Recognition of the DNA polymerase III chi subunit by a helical minibinder

The target is the chi subunit of DNA polymerase III, the enzyme that copies the bacterial chromosome, from Candidatus Erwinia haradaeae.

Target sequence: MTNVTFYLLPPENSSQETTIKDKLIYYLAHTNWCTGKRILISCPSEKEAVKIDQALWNQPTYSFVPHNLAQQGPSYGAPIEITWSNQVFTGPRNLLINLLPYLINSFSEFLEIIDFAPNEQPWKQLARNRYKKYQSLGYQIDIQKIRSEHI

Starting binder, 93 residues: MDKALSIMQKLQILMNKRAGNGDGELTEYEKEKLEEAAENYKEMAKSGELSDENLKKLYKNLMMSFSPTGDKKLKSKAEEYGKEFVEILKKLQ

This is the structural model for those sequences.
């Protein structure tokens, strides 16, 4: 049965280049690689995908995590691939990290899903819609509330 | 000549092997990104942003990224290159 971890994000009022959500994404990419998982990070735009790709190359804490933008990496597919829009990703993957306001068509092929609920409308309601979808499918959902003081 | 870039390339080749990419040969994209990353690390070192504590965290997390391997030879090389990388960054400060 598919397991979903749903992160409830605090309000994002910072003008900082790296948000709490960003830091959490980098942390989750690193820690899930360390447990041997193959990961898809599905982004709403090329800009967001490139931002994550660059952070994983450049930030000392999370550098050398094996990742690539989809279709720009090796033909075997990197353990962590980052997509945007309707890009094809390479090979089977254990974990979906969903950054889209909607579910990708292949979401049901993943045994693990990480999702996020922003605090701001309309994205909060869209996340609630995804939560109801997971619930209707009988998925196991674990909710993690993220406090702004614990980045 | 560029010691930081050279060691980062060696680390990336090892990681590519760890990730199942045959001999770990770098793509042109990886070479470009490593050049950019090496310049970023050198700037951080020169500005004093890489404290001893930050370098210990870097080394710890780097070794964790290699930990899901049963290849003792690869793990030993990763430790050697990781230590060298930290020493290079220390000398740039």
């Amino acid at each position: 049965m598919t397991n979903v971890t749903f992160y409830l994000l605090p309000p994002e009022n910072s003008s900082q280049e790296t948000t709490i959500k960003d830091k959490l994404i980098y942390y989750l990419a690193h820690t899930n690689w360390c447990t041997g998982k193959r990961i898809l990070i599905s982004c709403p735009s090329e800009k967001e995908a490139v931002k994550i790709d660059q952070a994983l190359w450049n930030q000392p804490t999370y550098s050398f995590v094996p990742h690539n933008l989809a279709q720009q990496g090796p033909s075997y597919g990197a353990p962590i691939e980052i997509t945007w829009s309707n890009q094809v990703f390479t090979g089977p993957r254990n974990l979906l990290i969903n950054l889209l306001p909607y579910l990708i068509n292949s979401f049901s092929e993943f045994l693990e899903i990480i999702d996020f609920a922003p605090n701001e409308q309309p994205w909060k309601q869209l996340a609630r819609n995804r939560y109801k979808k997971y619930q209707s499918l009988g998925y196991q959902i674990d909710i993690q509330k993220i406090r702004s003081e614990h980045i | 000549m560029d010691k930081a870039l050279s060691i980062m390339q060696k680390l990336q080749i090892l990681m590519n092997k760890r990730a199942g990419n045959g001999d770990g040969e770098l793509t042109e994209y990886e070479k470009e990104k490593l050049e950019e990353a090496a310049e970023n690390y050198k700037e951080m070192a020169k500005s004093g942003e890489l404290s001893d504590e930050n370098l210990k965290k870097l080394y710890k997390n780097l070794m964790m990224s290699f930990s899901p391997t049963g290849d003792k030879k690869l793990k030993s090389k990763a430790e050697e290159y990781g230590k060298e990388f930290v020493e290079i960054l220390k000398k740039l400060q």

The site includes two target helices, one bearing His30, Trp33 and Cys34, the other Asp53 and Trp57, along with loops around Phe64 and Pro74. The binder meets it with three helices and adjoining loops. Nothing here has been made or assayed, so all structures and binding effects are predictions. Each mutant is built from, and compared with, the best design so far, called the working design.

1. Swapping binder asparagine 16 to tyrosine makes computed binding go up. The asparagine, in helix 1, has no lasting contact with the target. The tyrosine lies against target Pro66, Pro74, Ala78 and Pro79 and hydrogen-bonds to Asn68. It probably suits this patch because proline rings offer good surfaces for an aromatic face, while its hydroxyl finds a polar partner. This mutant becomes the working design.

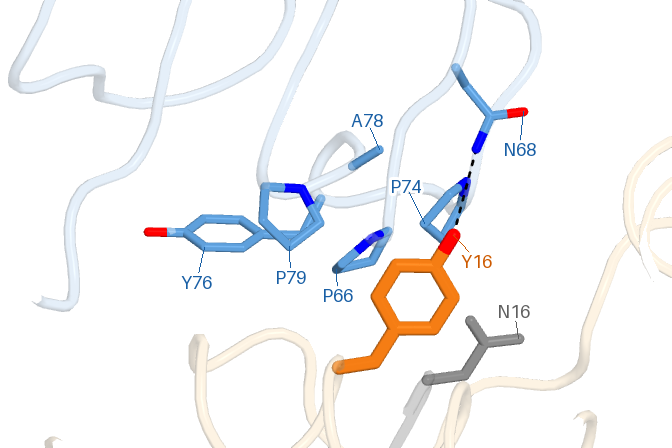
Binder asparagine 16 (gray) to tyrosine (orange), with target Pro66, Asn68, Pro74, Tyr76, Ala78 and Pro79 in blue. Throughout, dashed lines are the polar contacts of just the one model drawn; a bond that most other predictions lack is treated as absent in the text.

2. With leucine 34 changed to phenylalanine in binder helix 2, computed binding goes down. Both side chains rest on target Trp57, so the contacts do not explain the loss. The larger, stiffer ring may simply fit less well. Leucine stays.

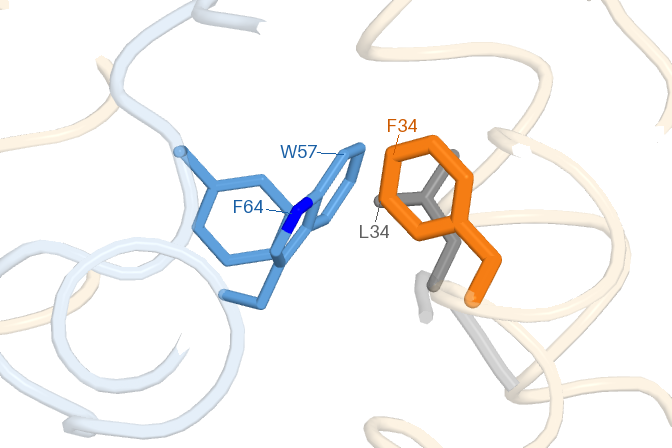
Binder leucine 34 to phenylalanine, beside target Trp57 and Phe64.

3. Two swaps in binder helix 2, tyrosine 29 to phenylalanine and tyrosine 41 to valine, send computed binding sharply down. Without its hydroxyl, residue 29 loses a hydrogen bond to target Asp53 and only grazes the surface. Binder Tyr41 brushes target Tyr62, Ser63 and Phe64, whereas the shorter valine holds no contact. Either loss could be responsible, and both tyrosines are retained.

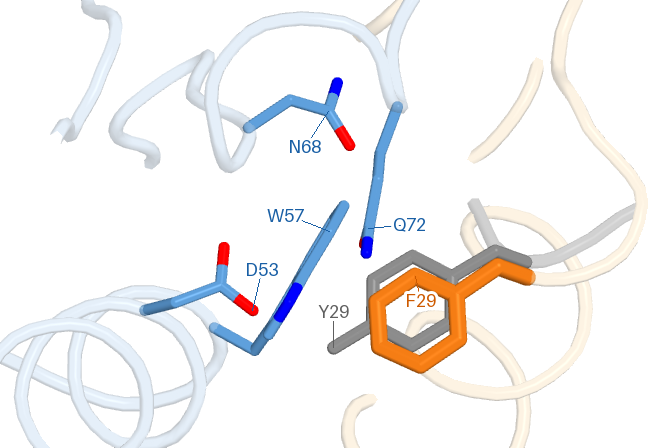
Binder tyrosine 29 to phenylalanine, with target Asp53, Trp57, Asn68 and Gln72.

4. This mutant changes binder arginine 18 to glutamate and methionine 64 to tryptophan, and computed binding falls steeply. In helix 1, the arginine lies against target Trp33 and hydrogen-bonds to its backbone; glutamate does neither. In helix 3, the tryptophan keeps methionine's contact with target Cys34 and adds His30 and Thr31. Losing the arginine is a plausible cause, though the added bulk cannot be ruled out. Neither swap is kept.

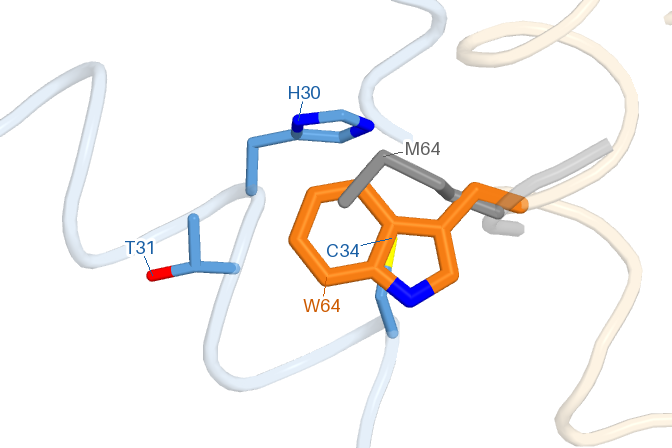
Binder methionine 64 to tryptophan, with target His30, Thr31 and Cys34.

5. When binder glutamine 12 goes to leucine and serine 65 to glutamine, computed binding rises. In helix 1, leucine keeps the contact with target Pro66 and adds Trp57, a good match for a nonpolar side chain. In helix 3, serine touches and hydrogen-bonds to target Trp33. Glutamine does the same, but also reaches target His30 and Cys34 and bonds to the Phe64 backbone. Both swaps may help, and their shares cannot be separated. The pair joins Tyr16 in the working design.

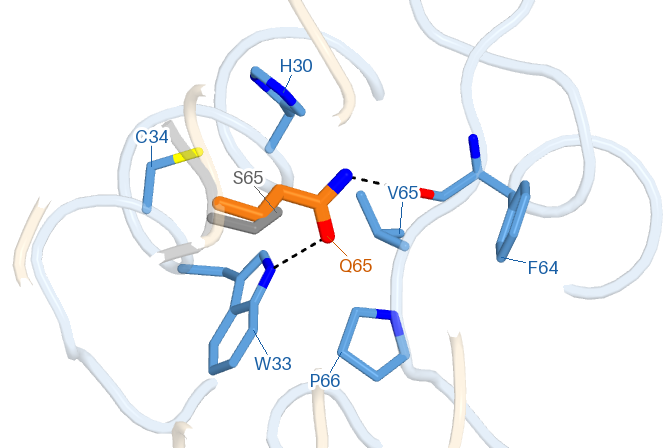
Binder serine 65 to glutamine, among target His30, Trp33, Cys34, Phe64, Val65 and Pro66.

6. Changing lysine 57 to isoleucine in binder helix 3 leaves computed binding about level. Either residue leans on target Thr61, which suggests that this contact does not need the charge. The working design keeps lysine.

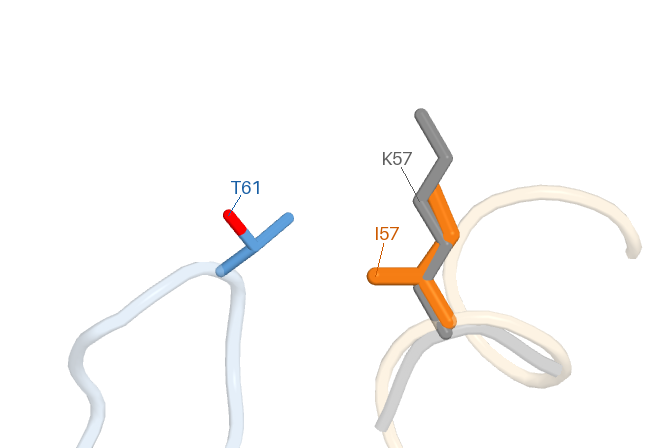
Binder lysine 57 to isoleucine, next to target Thr61.

7. Binder asparagine 21 to methionine, paired with leucine 58 to phenylalanine, makes little difference to computed binding. From the loop after helix 1, asparagine touches target Tyr76, while methionine also spreads over Arg38, Gly77, Ala78 and Pro79. In helix 3, phenylalanine adds target Ser63 to leucine's contact with Tyr62. Elsewhere, hydrogen bonds to target Asp53 and Asn68 disappear, perhaps offsetting the wider coverage. The mutant is set aside.

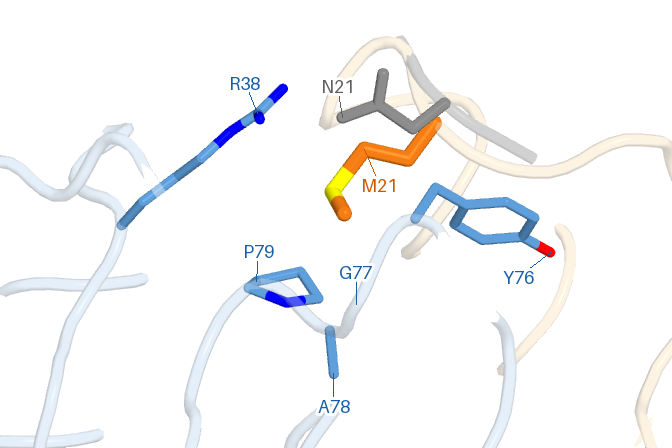
Binder asparagine 21 to methionine, with target Arg38 and Tyr76 through Pro79.

8. Swapping binder leucine 12 to lysine drives computed binding far down. Lysine still touches target Pro66 and gains hydrogen bonds to the backbone of Phe64 and Val65, but gives up Trp57. Those bonds probably fail to repay the cost of drawing a charge out of water into nonpolar surroundings. Leucine remains.

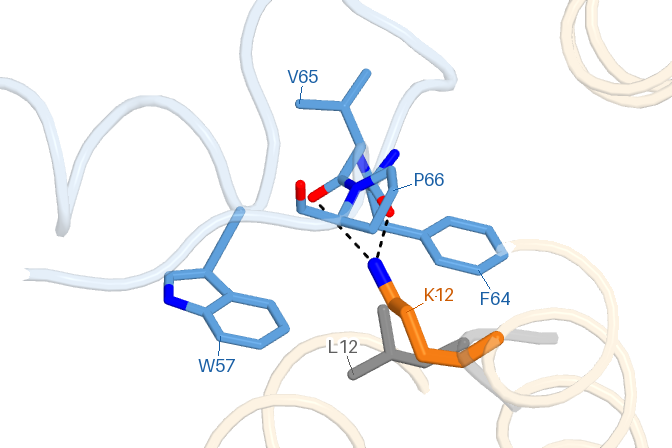
Binder leucine 12 to lysine, with target Trp57, Phe64, Val65 and Pro66.

9. With proline 68 changed to isoleucine, in the loop after binder helix 3, computed binding drops sharply. The proline only skims target Cys34. The mutant cannot be placed reliably on the target, so its contacts are unknown and the cause is uncertain. The swap is not kept.

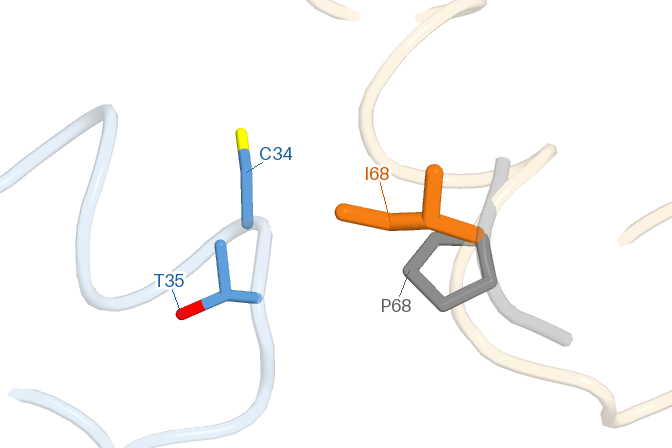
Binder proline 68 to isoleucine, overlaid on the working design's pose near target Cys34 and Thr35.

10. Methionine 15 to arginine, in binder helix 1, takes computed binding down a long way. Methionine sits among target Trp33, Phe64 and Pro66. Arginine keeps these neighbors and adds hydrogen bonds to the backbone of target Ser63 and Phe64. As at binder position 12, burying a charge seems to cost more than the new bonds return. Methionine is retained.

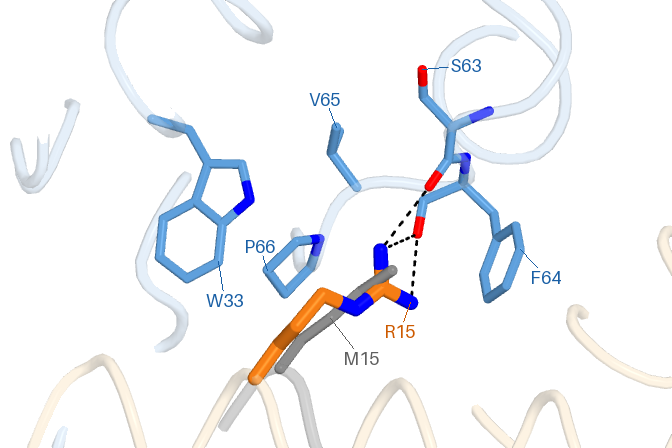
Binder methionine 15 to arginine, with target Trp33 and Ser63 through Pro66.

11. After a swap of glutamate 30 to methionine in binder helix 2, computed binding holds roughly steady. A hydrogen bond to target Asn68 gives way to nonpolar contact with Pro74, and neighboring contacts rearrange. The trade appears even, and the working design is unchanged.

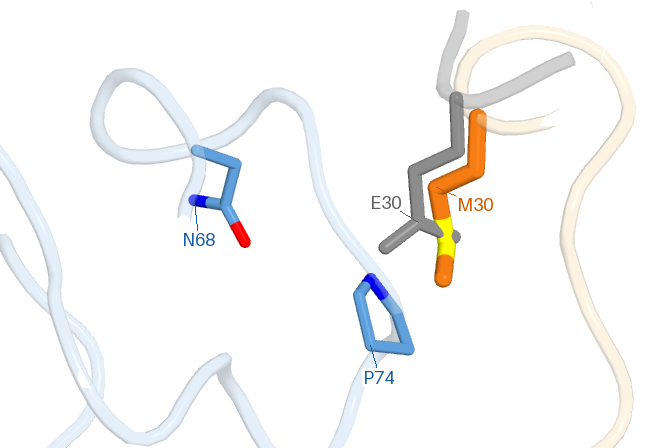
Binder glutamate 30 to methionine, with target Asn68 and Pro74.

12. Combining binder leucine 58 to phenylalanine with proline 68 to isoleucine leaves computed binding much the same. Phenylalanine again touches target Ser63 as well as Tyr62, and isoleucine rests on target Thr35, where proline grazed Cys34. These contacts do not explain why isoleucine is tolerated here but not alone, so any rescue by phenylalanine is tentative. Neither swap is carried forward.

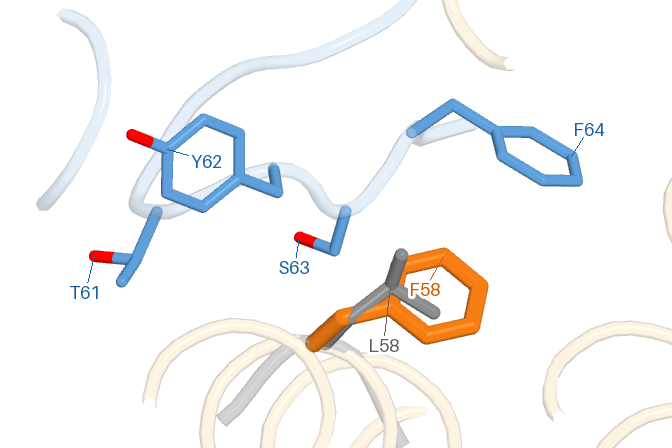
Binder leucine 58 to phenylalanine, beside target Thr61, Tyr62, Ser63 and Phe64.

13. Lengthening binder asparagine 21 to glutamine scarcely moves computed binding. Glutamine stays on target Tyr76 and gains a hydrogen bond to Arg38. Meanwhile binder Tyr16 and Tyr29 lose their bonds to target Asn68 and Asp53, which may cancel the gain. Asparagine stays.

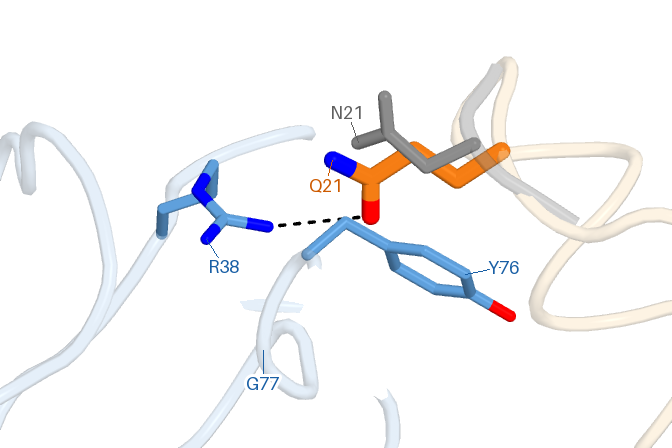
Binder asparagine 21 to glutamine, with target Arg38, Tyr76 and Gly77.

14. Adjacent binder loop swaps, proline 68 to isoleucine and threonine 69 to serine, bring computed binding steeply down. Beforehand, proline hardly meets target Cys34 and threonine has no persistent contact. Afterward, the modelled complex is too uncertain to read. Proline might help shape the loop, but mutant 12 shows that it is not always required. Both swaps are dropped.

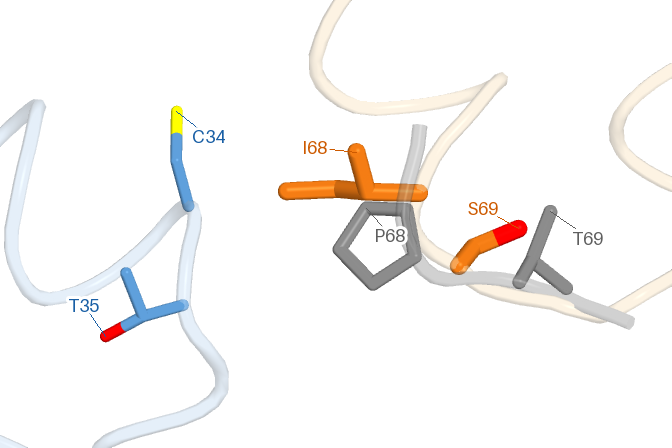
Binder proline 68 to isoleucine and threonine 69 to serine, overlaid on the working design's pose near target Cys34 and Thr35.

15. With binder asparagine 21 changed to methionine and methionine 44 to tyrosine, computed binding is essentially unchanged. Residue 21 again extends from target Tyr76 to Arg38 and Gly77 through Pro79. In helix 2, tyrosine preserves methionine's contacts with target Asn58 and Tyr62 and adds a hydrogen bond to Asn58. It is unclear why the extra contacts bring no benefit, and neither swap is adopted.

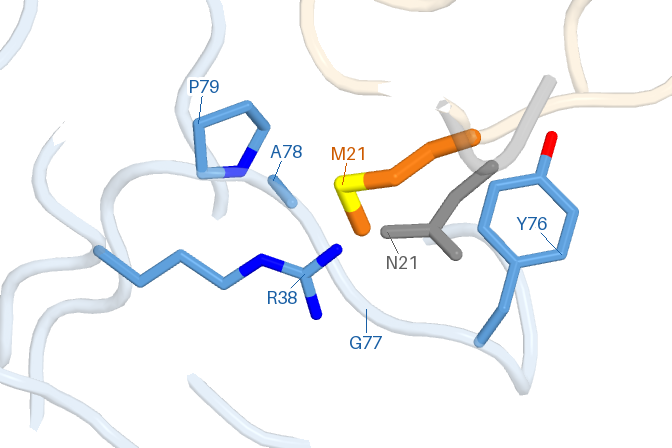
Binder asparagine 21 to methionine, alongside target Arg38, Tyr76, Gly77, Ala78 and Pro79.

The best design overall is mutant 5, carrying glutamine 12 to leucine, asparagine 16 to tyrosine and serine 65 to glutamine. Its computed binding is far above that of the starting binder, and its interface is predicted with confidence.

Final sequence: MDKALSIMQKLLILMYKRAGNGDGELTEYEKEKLEEAAENYKEMAKSGELSDENLKKLYKNLMMQFSPTGDKKLKSKAEEYGKEFVEILKKLQ

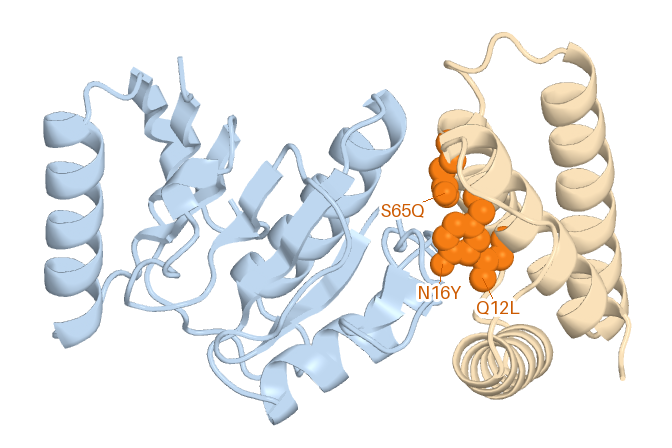
The final complex, with the target pale blue, the binder pale orange and the changed binder side chains Leu12, Tyr16 and Gln65 as orange spheres.

For this target, the predictions favor an uncharged, nonpolar center, with binder Met8, Leu11, Leu12, Met15 and Leu34 covering target Trp33, Trp57, Phe64 and Pro66. Around it they favor side chains that both pack and hydrogen-bond. The clearest case is binder Tyr16 on the target's proline-rich patch. Binder Gln65 and Arg18 at target Trp33, binder Tyr29 at target Asp53, and binder Tyr41 near target Tyr62 fit the same pattern, although their evidence comes only from paired swaps.

The predictions disfavor positive charge at binder positions 12 and 15, even when it adds hydrogen bonds, and phenylalanine at 34. Proline is the safer choice at 68. Binder positions 21, 30, 44, 57 and 58 accept the swaps tried without predicted gain, so a larger area of contact is not by itself a reason to expect tighter binding.